Q: How does a small protein grip a site where acidic side chains lie beside exposed aromatic rings and glycine-rich loops? Charged groups cost energy to pull out of water, while nonpolar surface favors being covered. The target posing this problem is an IrrE N-terminal-like domain-containing protein, and the binder is an 82-residue minibinder.

Target: MKENGPAEMALFEQCIDFLNNVVGIETSFRKIGNKSFLPGLLINKGTIIIDKDALEHPGDILHEAGHIAIVPAFERLGLSEKDIVKRRNREGEEIMAIAWSYAACIYLSIDPFFVFHEEGYRGGRDFITDGCRDKNYIGLDMLENIGMTFNDKKARKSNQLPYPHMVKWLRA

Starting binder: RRRPQKGADDPAFIEAQLARARELKAQAERVIADPSKSDDDKDAARKAYRLVKRMLDVYPPELNYMLIIVVHLAEQILGQVN

In silico complex, binder last:
């Protein structure tokens, strides 16, 4: 039986506030059934629909937000759940969403295992987080290439903070 | 993770991904060791090397999703090396 405790739901509400008020990704609540890729979360036209009764892993909201955030702005408002798996660079976009959601955890002071939970990632969660401990951030180069952050070298040259600091949360 | 990764359930594709990861590891080693490569190229190769080596060192079948991602990323990194 999976239940979301009060502390975990407080983190989820913090994520909702961040998405709506800092990032600019709209969220809403309604029933979506059991056919979403992630239980209780559905990407629809650049927004996230939340079904709280079906929600199993609240941290998945940051991963879904990552997918919305890293597509070009002109495509974002048309992006829905069925489109993500059909995109030409879906593997690269998954890497970018991982890196984006990690940066979001750092910004919010949330344990990254809130997003990179064992049920969804298994040994992959350790692969991601061990890399981050060594500053070998999976997906940093991709986020940098689309103008959302800087590596250490470029951050210094630009008088900016490096990844996991984000200079923008939505791709142009 | 429920979102599909192409080939993650296909053992032959996964064996090809593992073979490709070993090839990318060897390619990265050659770039790192090549005195004619720029520092930027060697740095890129070191990133790719660490990714594929860690994946190969820890790989079990439940990491098929991550294996596909790591191979894709390492190919992109090394594809930019002159």

A: The binder meets the site with its N-terminal loop, its second and third helices, and the loop between them. Every structure and outcome here is computed, not measured. Each trial is compared with the parent, the best design up to that point.

Q: What does E62I+Y65G do?

A: The pair is predicted to diminish binding. In the parent, loop residue Glu62 rests against target Arg122, and Tyr65 in helix 3 hydrogen-bonds to target Glu94. The variant cannot be placed reliably, so its contacts are unknown and neither substitution can be singled out. The parent stays.

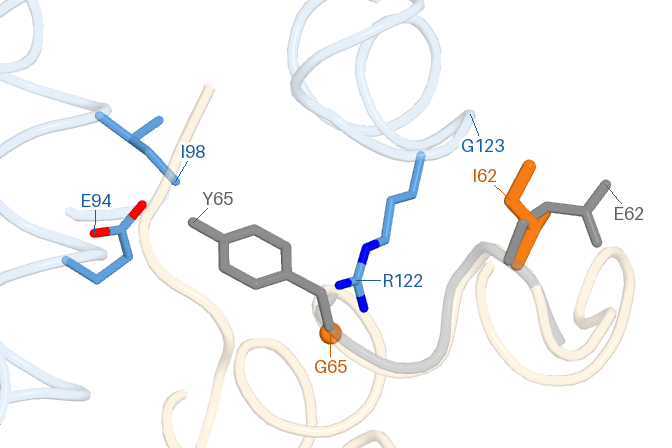
E62I+Y65G near target Glu94 and Arg122, with old side chains gray, new ones orange and target residues blue. These views use one predicted model apiece and draw its polar contacts as dashes; the text follows the consensus of the predictions, so the two can differ.

Q: And R2I, in the N-terminal loop?

A: It is predicted to boost binding. Binder Arg2 only grazes target Phe37, whereas Ile2 lies against target Glu94 and Tyr121 and forms a backbone-to-backbone hydrogen bond with Gly120. Binder Arg1 gains contacts with target Phe37 and Asp60, although binder Tyr65 lets go of Glu94. The compact nonpolar side chain probably helps seat the whole loop. R2I is carried forward.

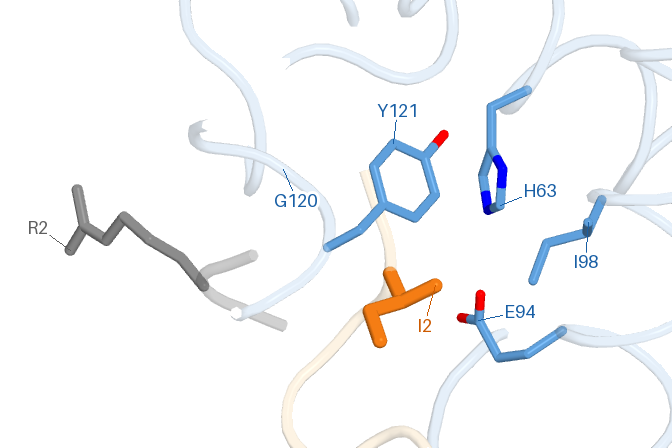
R2I near target Glu94, Gly120 and Tyr121, with the old binder laid onto the new pose.

Q: What about R1M next door?

A: It is predicted to be tolerated, with no gain, so the parent keeps Arg1. Methionine loses the salt bridge to target Asp60 but still touches Phe37, Leu38 and Gly120, and the backbone hydrogen bonds to target Asp60, His63 and Tyr121 persist. Charge appears dispensable here.

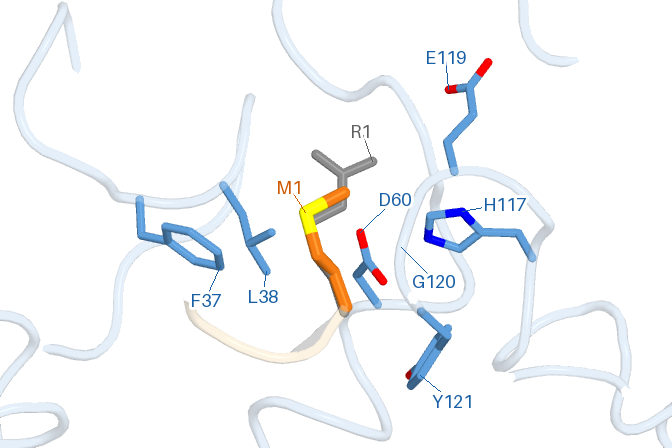
R1M beside target Phe37, Leu38, Asp60 and Tyr121.

Q: How does R54W fare in helix 2?

A: It is computed to be unfavorable. Binder Arg54 both leans on target Phe127 and hydrogen-bonds to its backbone. Tryptophan keeps only the packing, and binder Met66 loses target Ile128. An extra ring apparently cannot make up for arginine's long, flexible hydrogen-bond donor.

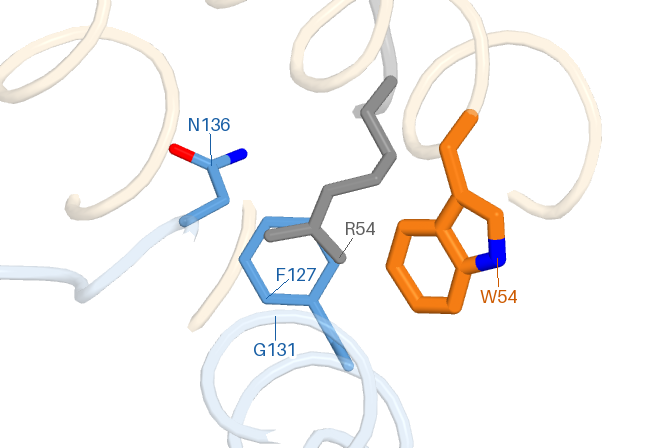
R54W with target Phe127, Gly131 and Asn136.

Q: What comes of V58I+I77V?

A: Predicted binding is essentially unchanged, and the parent stands. Before and after, binder position 58 in helix 2 only brushes target Phe127, as position 77 in helix 3 does Asp141. Such peripheral positions probably have little leverage.

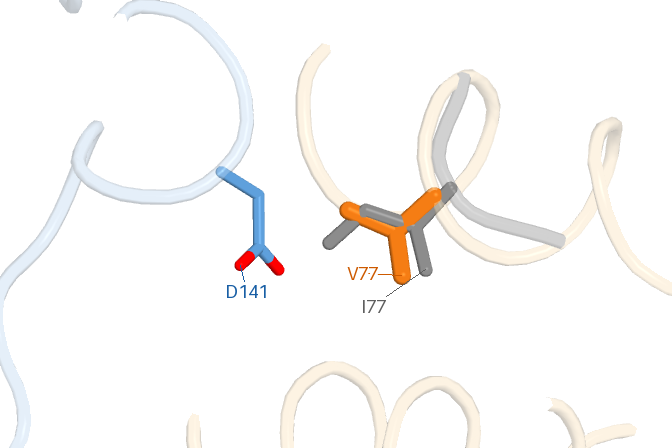
I77V, from V58I+I77V, near target Asp141.

Q: And I77V alone?

A: This too is predicted to be tolerated, and it is not adopted. The shorter valine has no lasting target contact. Binder Asp40 loses its salt bridge to target Lys153, binder His72 its hydrogen bond to target Gly92, and binder Gln76 its contact with target Met142, which suggests these interactions contribute little in this parent.

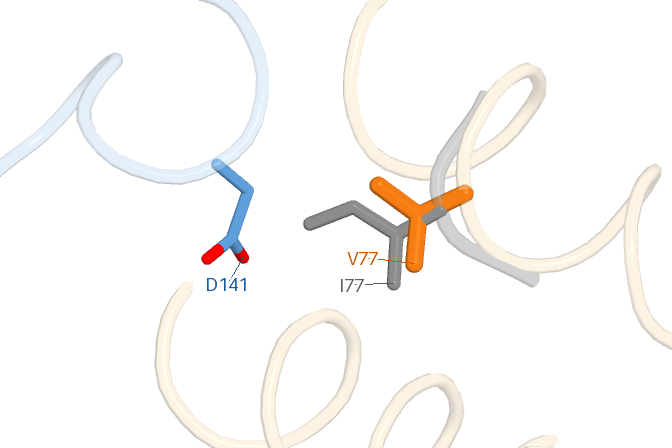
I77V near target Asp141.

Q: What happens with R1K+D43E?

A: Together they are predicted to be damaging. Binder Lys1 retains the packing and backbone bonds of arginine but not the salt bridge to target Asp60. In helix 2, binder Glu43 gives up aspartate's faint contact with target Lys153. The binder's His72 bond and Gln76 contact also go. Similar losses are harmless in other trials, so the contacts leave this result unexplained.

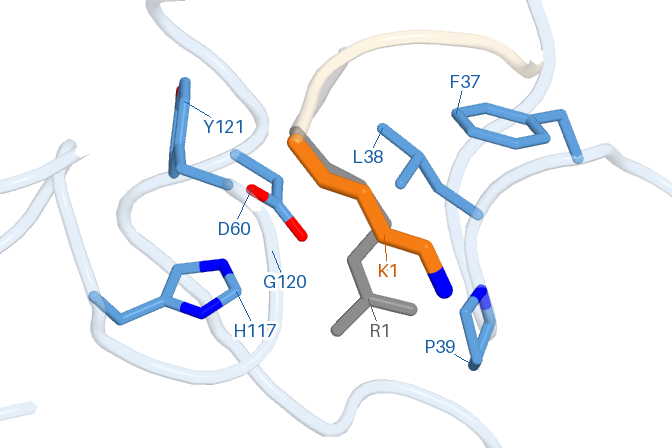
R1K, from R1K+D43E, beside target Phe37, Leu38 and Asp60.

Q: How about R3H+P4K?

A: Binding is predicted to diminish. Binder Arg3 stretches along target Phe37, Ile84 and Val85 and forms salt bridges with Glu64 and Glu81. Histidine trades all of that for contact with target Gly120. Binder Lys4 touches Phe37 as proline does, but binder Arg1 loses its hold on target Asp60 and Gly120. Losing Arg3 is a plausible cause, though this trial does not isolate it.

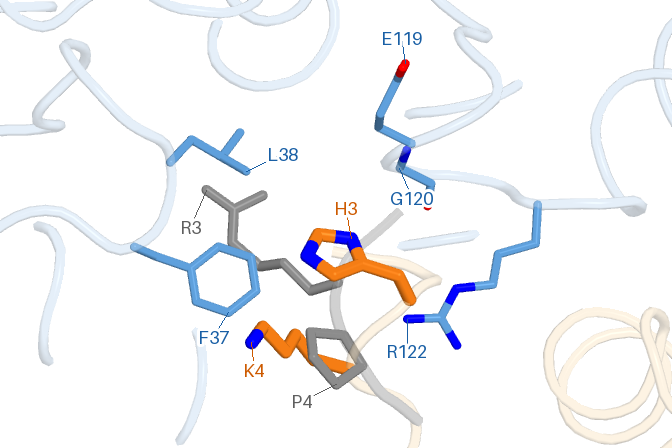
R3H+P4K near target Phe37 and Gly120, with the old binder laid onto the new pose.

Q: What does M55W do in helix 2?

A: The substitution is computed to be unfavorable. Either side chain meets target Phe127, but with tryptophan present, binder Leu51 no longer does. Binder Ile69 picks up target Glu91 and Glu94, evidently without compensating. The rigid ring may crowd a patch that flexible methionine can share.

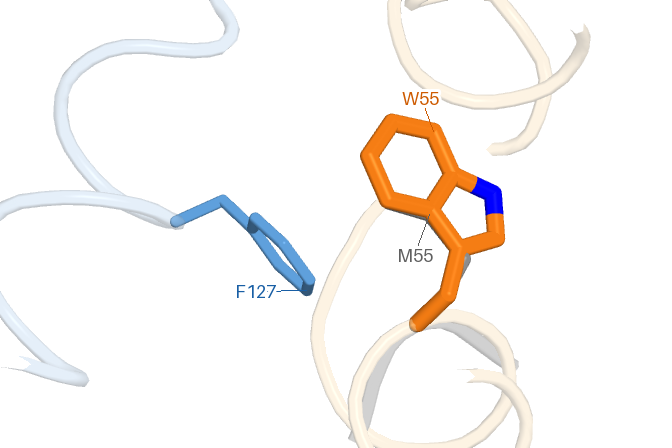
M55W beside target Phe127.

Q: And I69N, in helix 3?

A: It is predicted to be damaging. Asparagine still touches target Ile95, but it presents an amide to a hydrocarbon side chain, probably shedding water with little in return. Binder Ile2 gains target Arg122, while the binder's His72 bond and Gln76 contact lapse again.

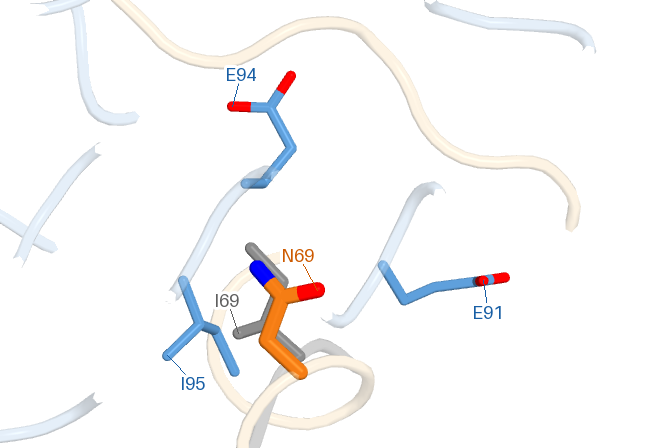
I69N with target Glu91, Glu94 and Ile95.

Q: What is the outcome of R3E?

A: It is predicted to diminish binding greatly. Binder Glu3 merely skims target Val85, and the packing, the salt bridges and a backbone hydrogen bond to target Glu94 are gone. Target Glu64 and Glu81, which attract arginine, would be expected to repel a carboxylate.

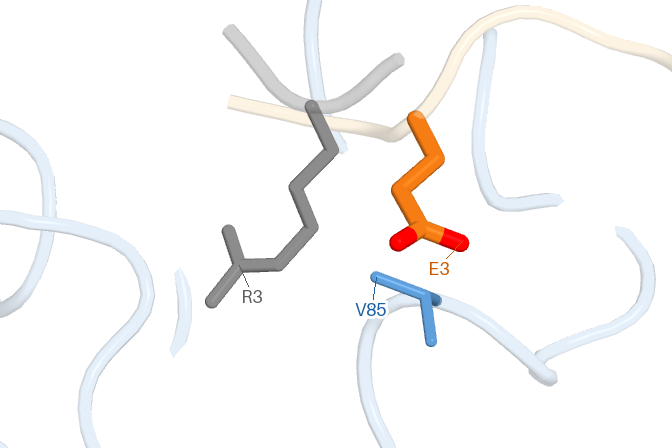
R3E near target Val85, with the old binder laid onto the new pose.

Q: What about L63P+M66R?

A: The combination is predicted to be tolerated, without displacing the parent. In the binder's connecting loop, Pro63 has only a glancing contact with target Gly123, where leucine sits snugly. In helix 3, binder Met66 covers target Gly124, Phe127 and Ile128, while Arg66 keeps Phe127 and hydrogen-bonds to the Gly123 backbone. The binder also shifts, its Arg1 switching salt bridges from target Asp60 to Glu119, so gains may offset losses.

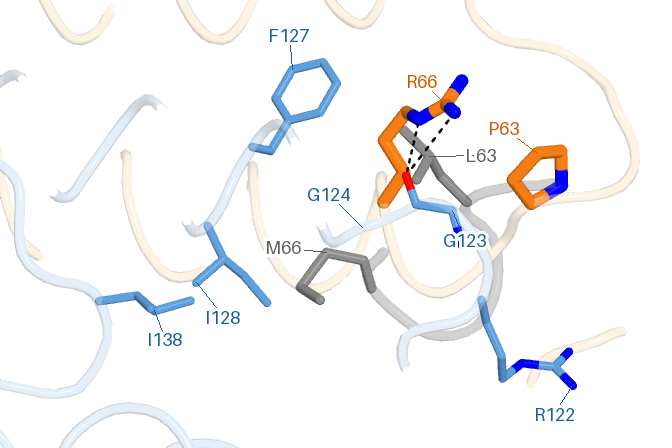
L63P+M66R with target Gly123, Gly124, Phe127 and Ile128.

Q: How does R3V compare with the parent?

A: It is computed to be unfavorable. Binder Val3 holds on to target Phe37 and Val85 but loses Ile84 and cannot pair with the glutamates. A new backbone hydrogen bond from binder Pro4 to target Arg90 does not make up the difference. With histidine and glutamate also in view, the position seems to need both length and positive charge.

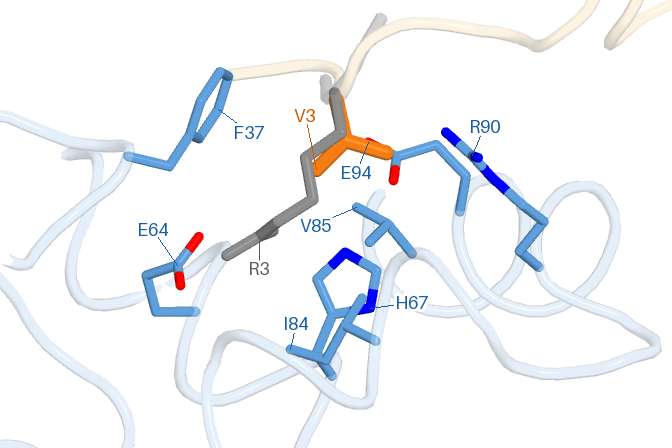
R3V among target Phe37, Glu64, Ile84 and Val85.

Q: What does Q76W do in helix 3?

A: It is predicted to boost binding by a large margin. Binder Gln76 touches only target Met142, while tryptophan spreads over Asp141, Met142 and Asn145. The bond from binder Pro4 to target Arg90 appears here too. The broad indole probably covers a face of this target helix that glutamine leaves exposed. Q76W joins R2I in the parent.

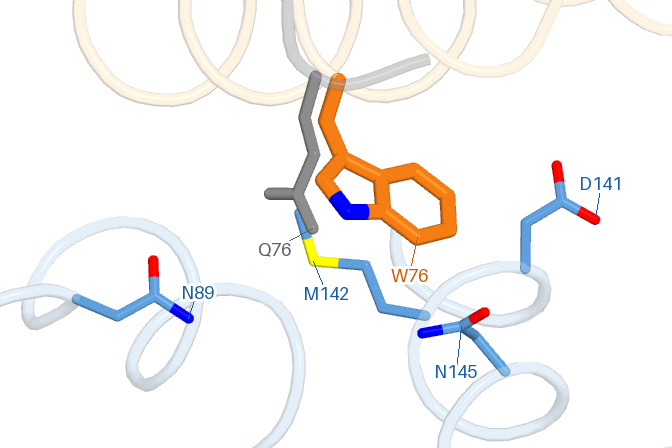
Q76W with target Asp141, Met142 and Asn145.

Q: And M66T?

A: Its computed effect is neutral, so the parent retains Met66. Threonine falls short of target Gly124 and Ile128 but still meets Phe127. Arginine at this position also keeps Phe127, so that may be contact enough.

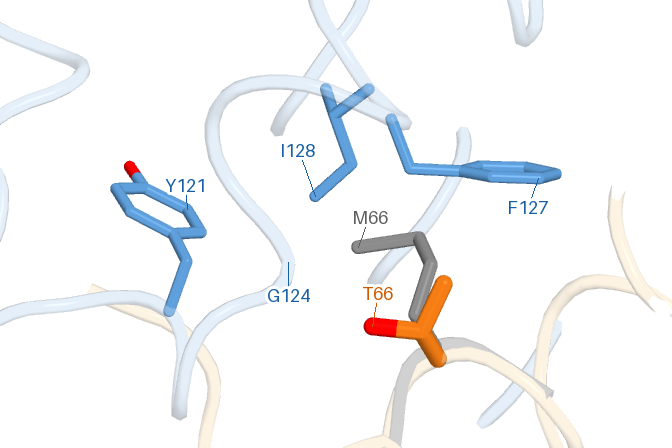
M66T beside target Gly124, Phe127 and Ile128.

Q: What follows from R54P+V58I?

A: This pair is predicted to be damaging. Binder Pro54 touches target Phe127 without the hydrogen bond to its backbone. Binder Val58 rests on that ring in this parent, but Ile58 makes no steady contact, and the bond from binder Pro4 to target Arg90 disappears. Proline may also distort helix 2. It is the likelier culprit, given the neutral earlier trial containing V58I, but neither is tested alone.

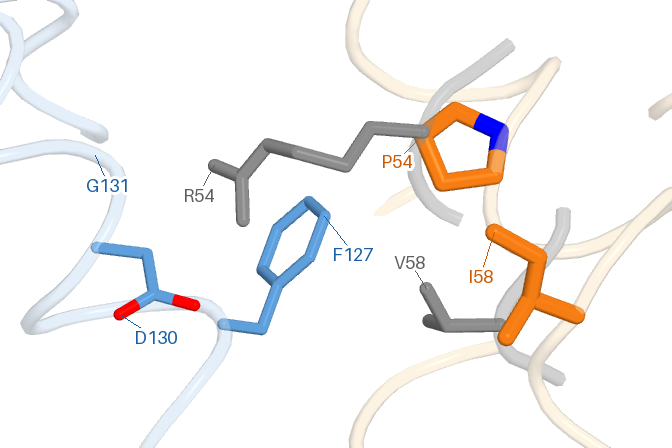
R54P+V58I near target Phe127, Asp130 and Gly131.

Q: How does Y65N+I69L fare?

A: The pair is predicted to be advantageous and is carried forward. In this parent, binder Tyr65 hydrogen-bonds to target Arg122, and asparagine keeps the contact without the bond. Binder Ile69 meets only target Ile95, whereas leucine also reaches Glu91 and Glu94, perhaps because it branches farther from the backbone. Binder Ile2 and Pro4 close in on target Arg122, while binder Arg3 loses its backbone bond to Glu94. The credit cannot be divided between the substitutions.

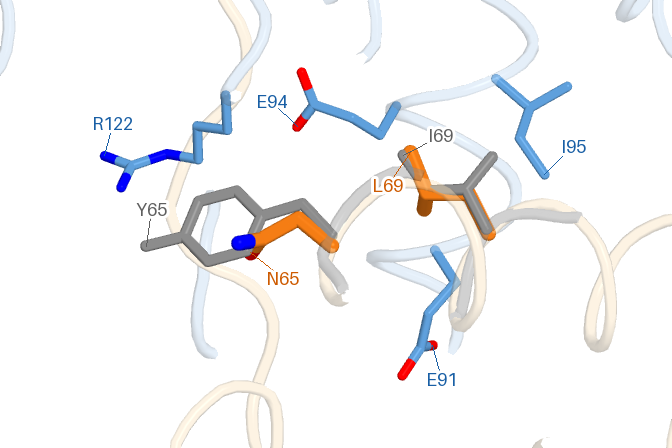
Y65N+I69L with target Glu91, Glu94, Ile95 and Arg122.

Q: Which design is best overall?

A: The one carrying R2I+Y65N+I69L+Q76W. It is predicted to bind far better than the start, and its interface is modelled with confidence.

Its sequence: RIRPQKGADDPAFIEAQLARARELKAQAERVIADPSKSDDDKDAARKAYRLVKRMLDVYPPELNNMLILVVHLAEWILGQVN

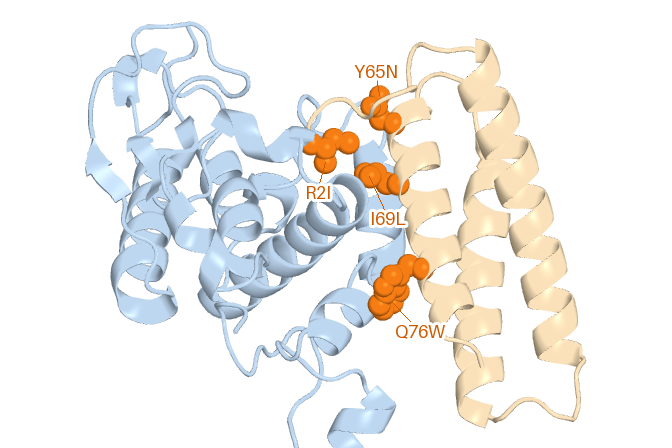
The whole complex, with the target pale blue, the binder pale orange and the side chains of R2I+Y65N+I69L+Q76W as orange spheres.

Q: So what does this target want from a binder?

A: The predictions favor an N-terminal loop held by backbone hydrogen bonds, with isoleucine at binder position 2 against target Tyr121 and arginine at position 3 reaching target Glu64 and Glu81. Position 1 can do without its charge. On helix 3, they favor a broad aromatic side chain at 76 over target Met142 and a nonpolar one at 69 against target Ile95, best as leucine together with Asn65. Around target Phe127, they favor binder Leu51, a flexible Met55 and a hydrogen-bonding Arg54, while positions 66 and 77 are more forgiving.

They weigh most heavily against an acidic residue at binder position 3. They also disfavor a short side chain there, a polar amide at 69, tryptophan at 54 or 55, and probably proline at 54.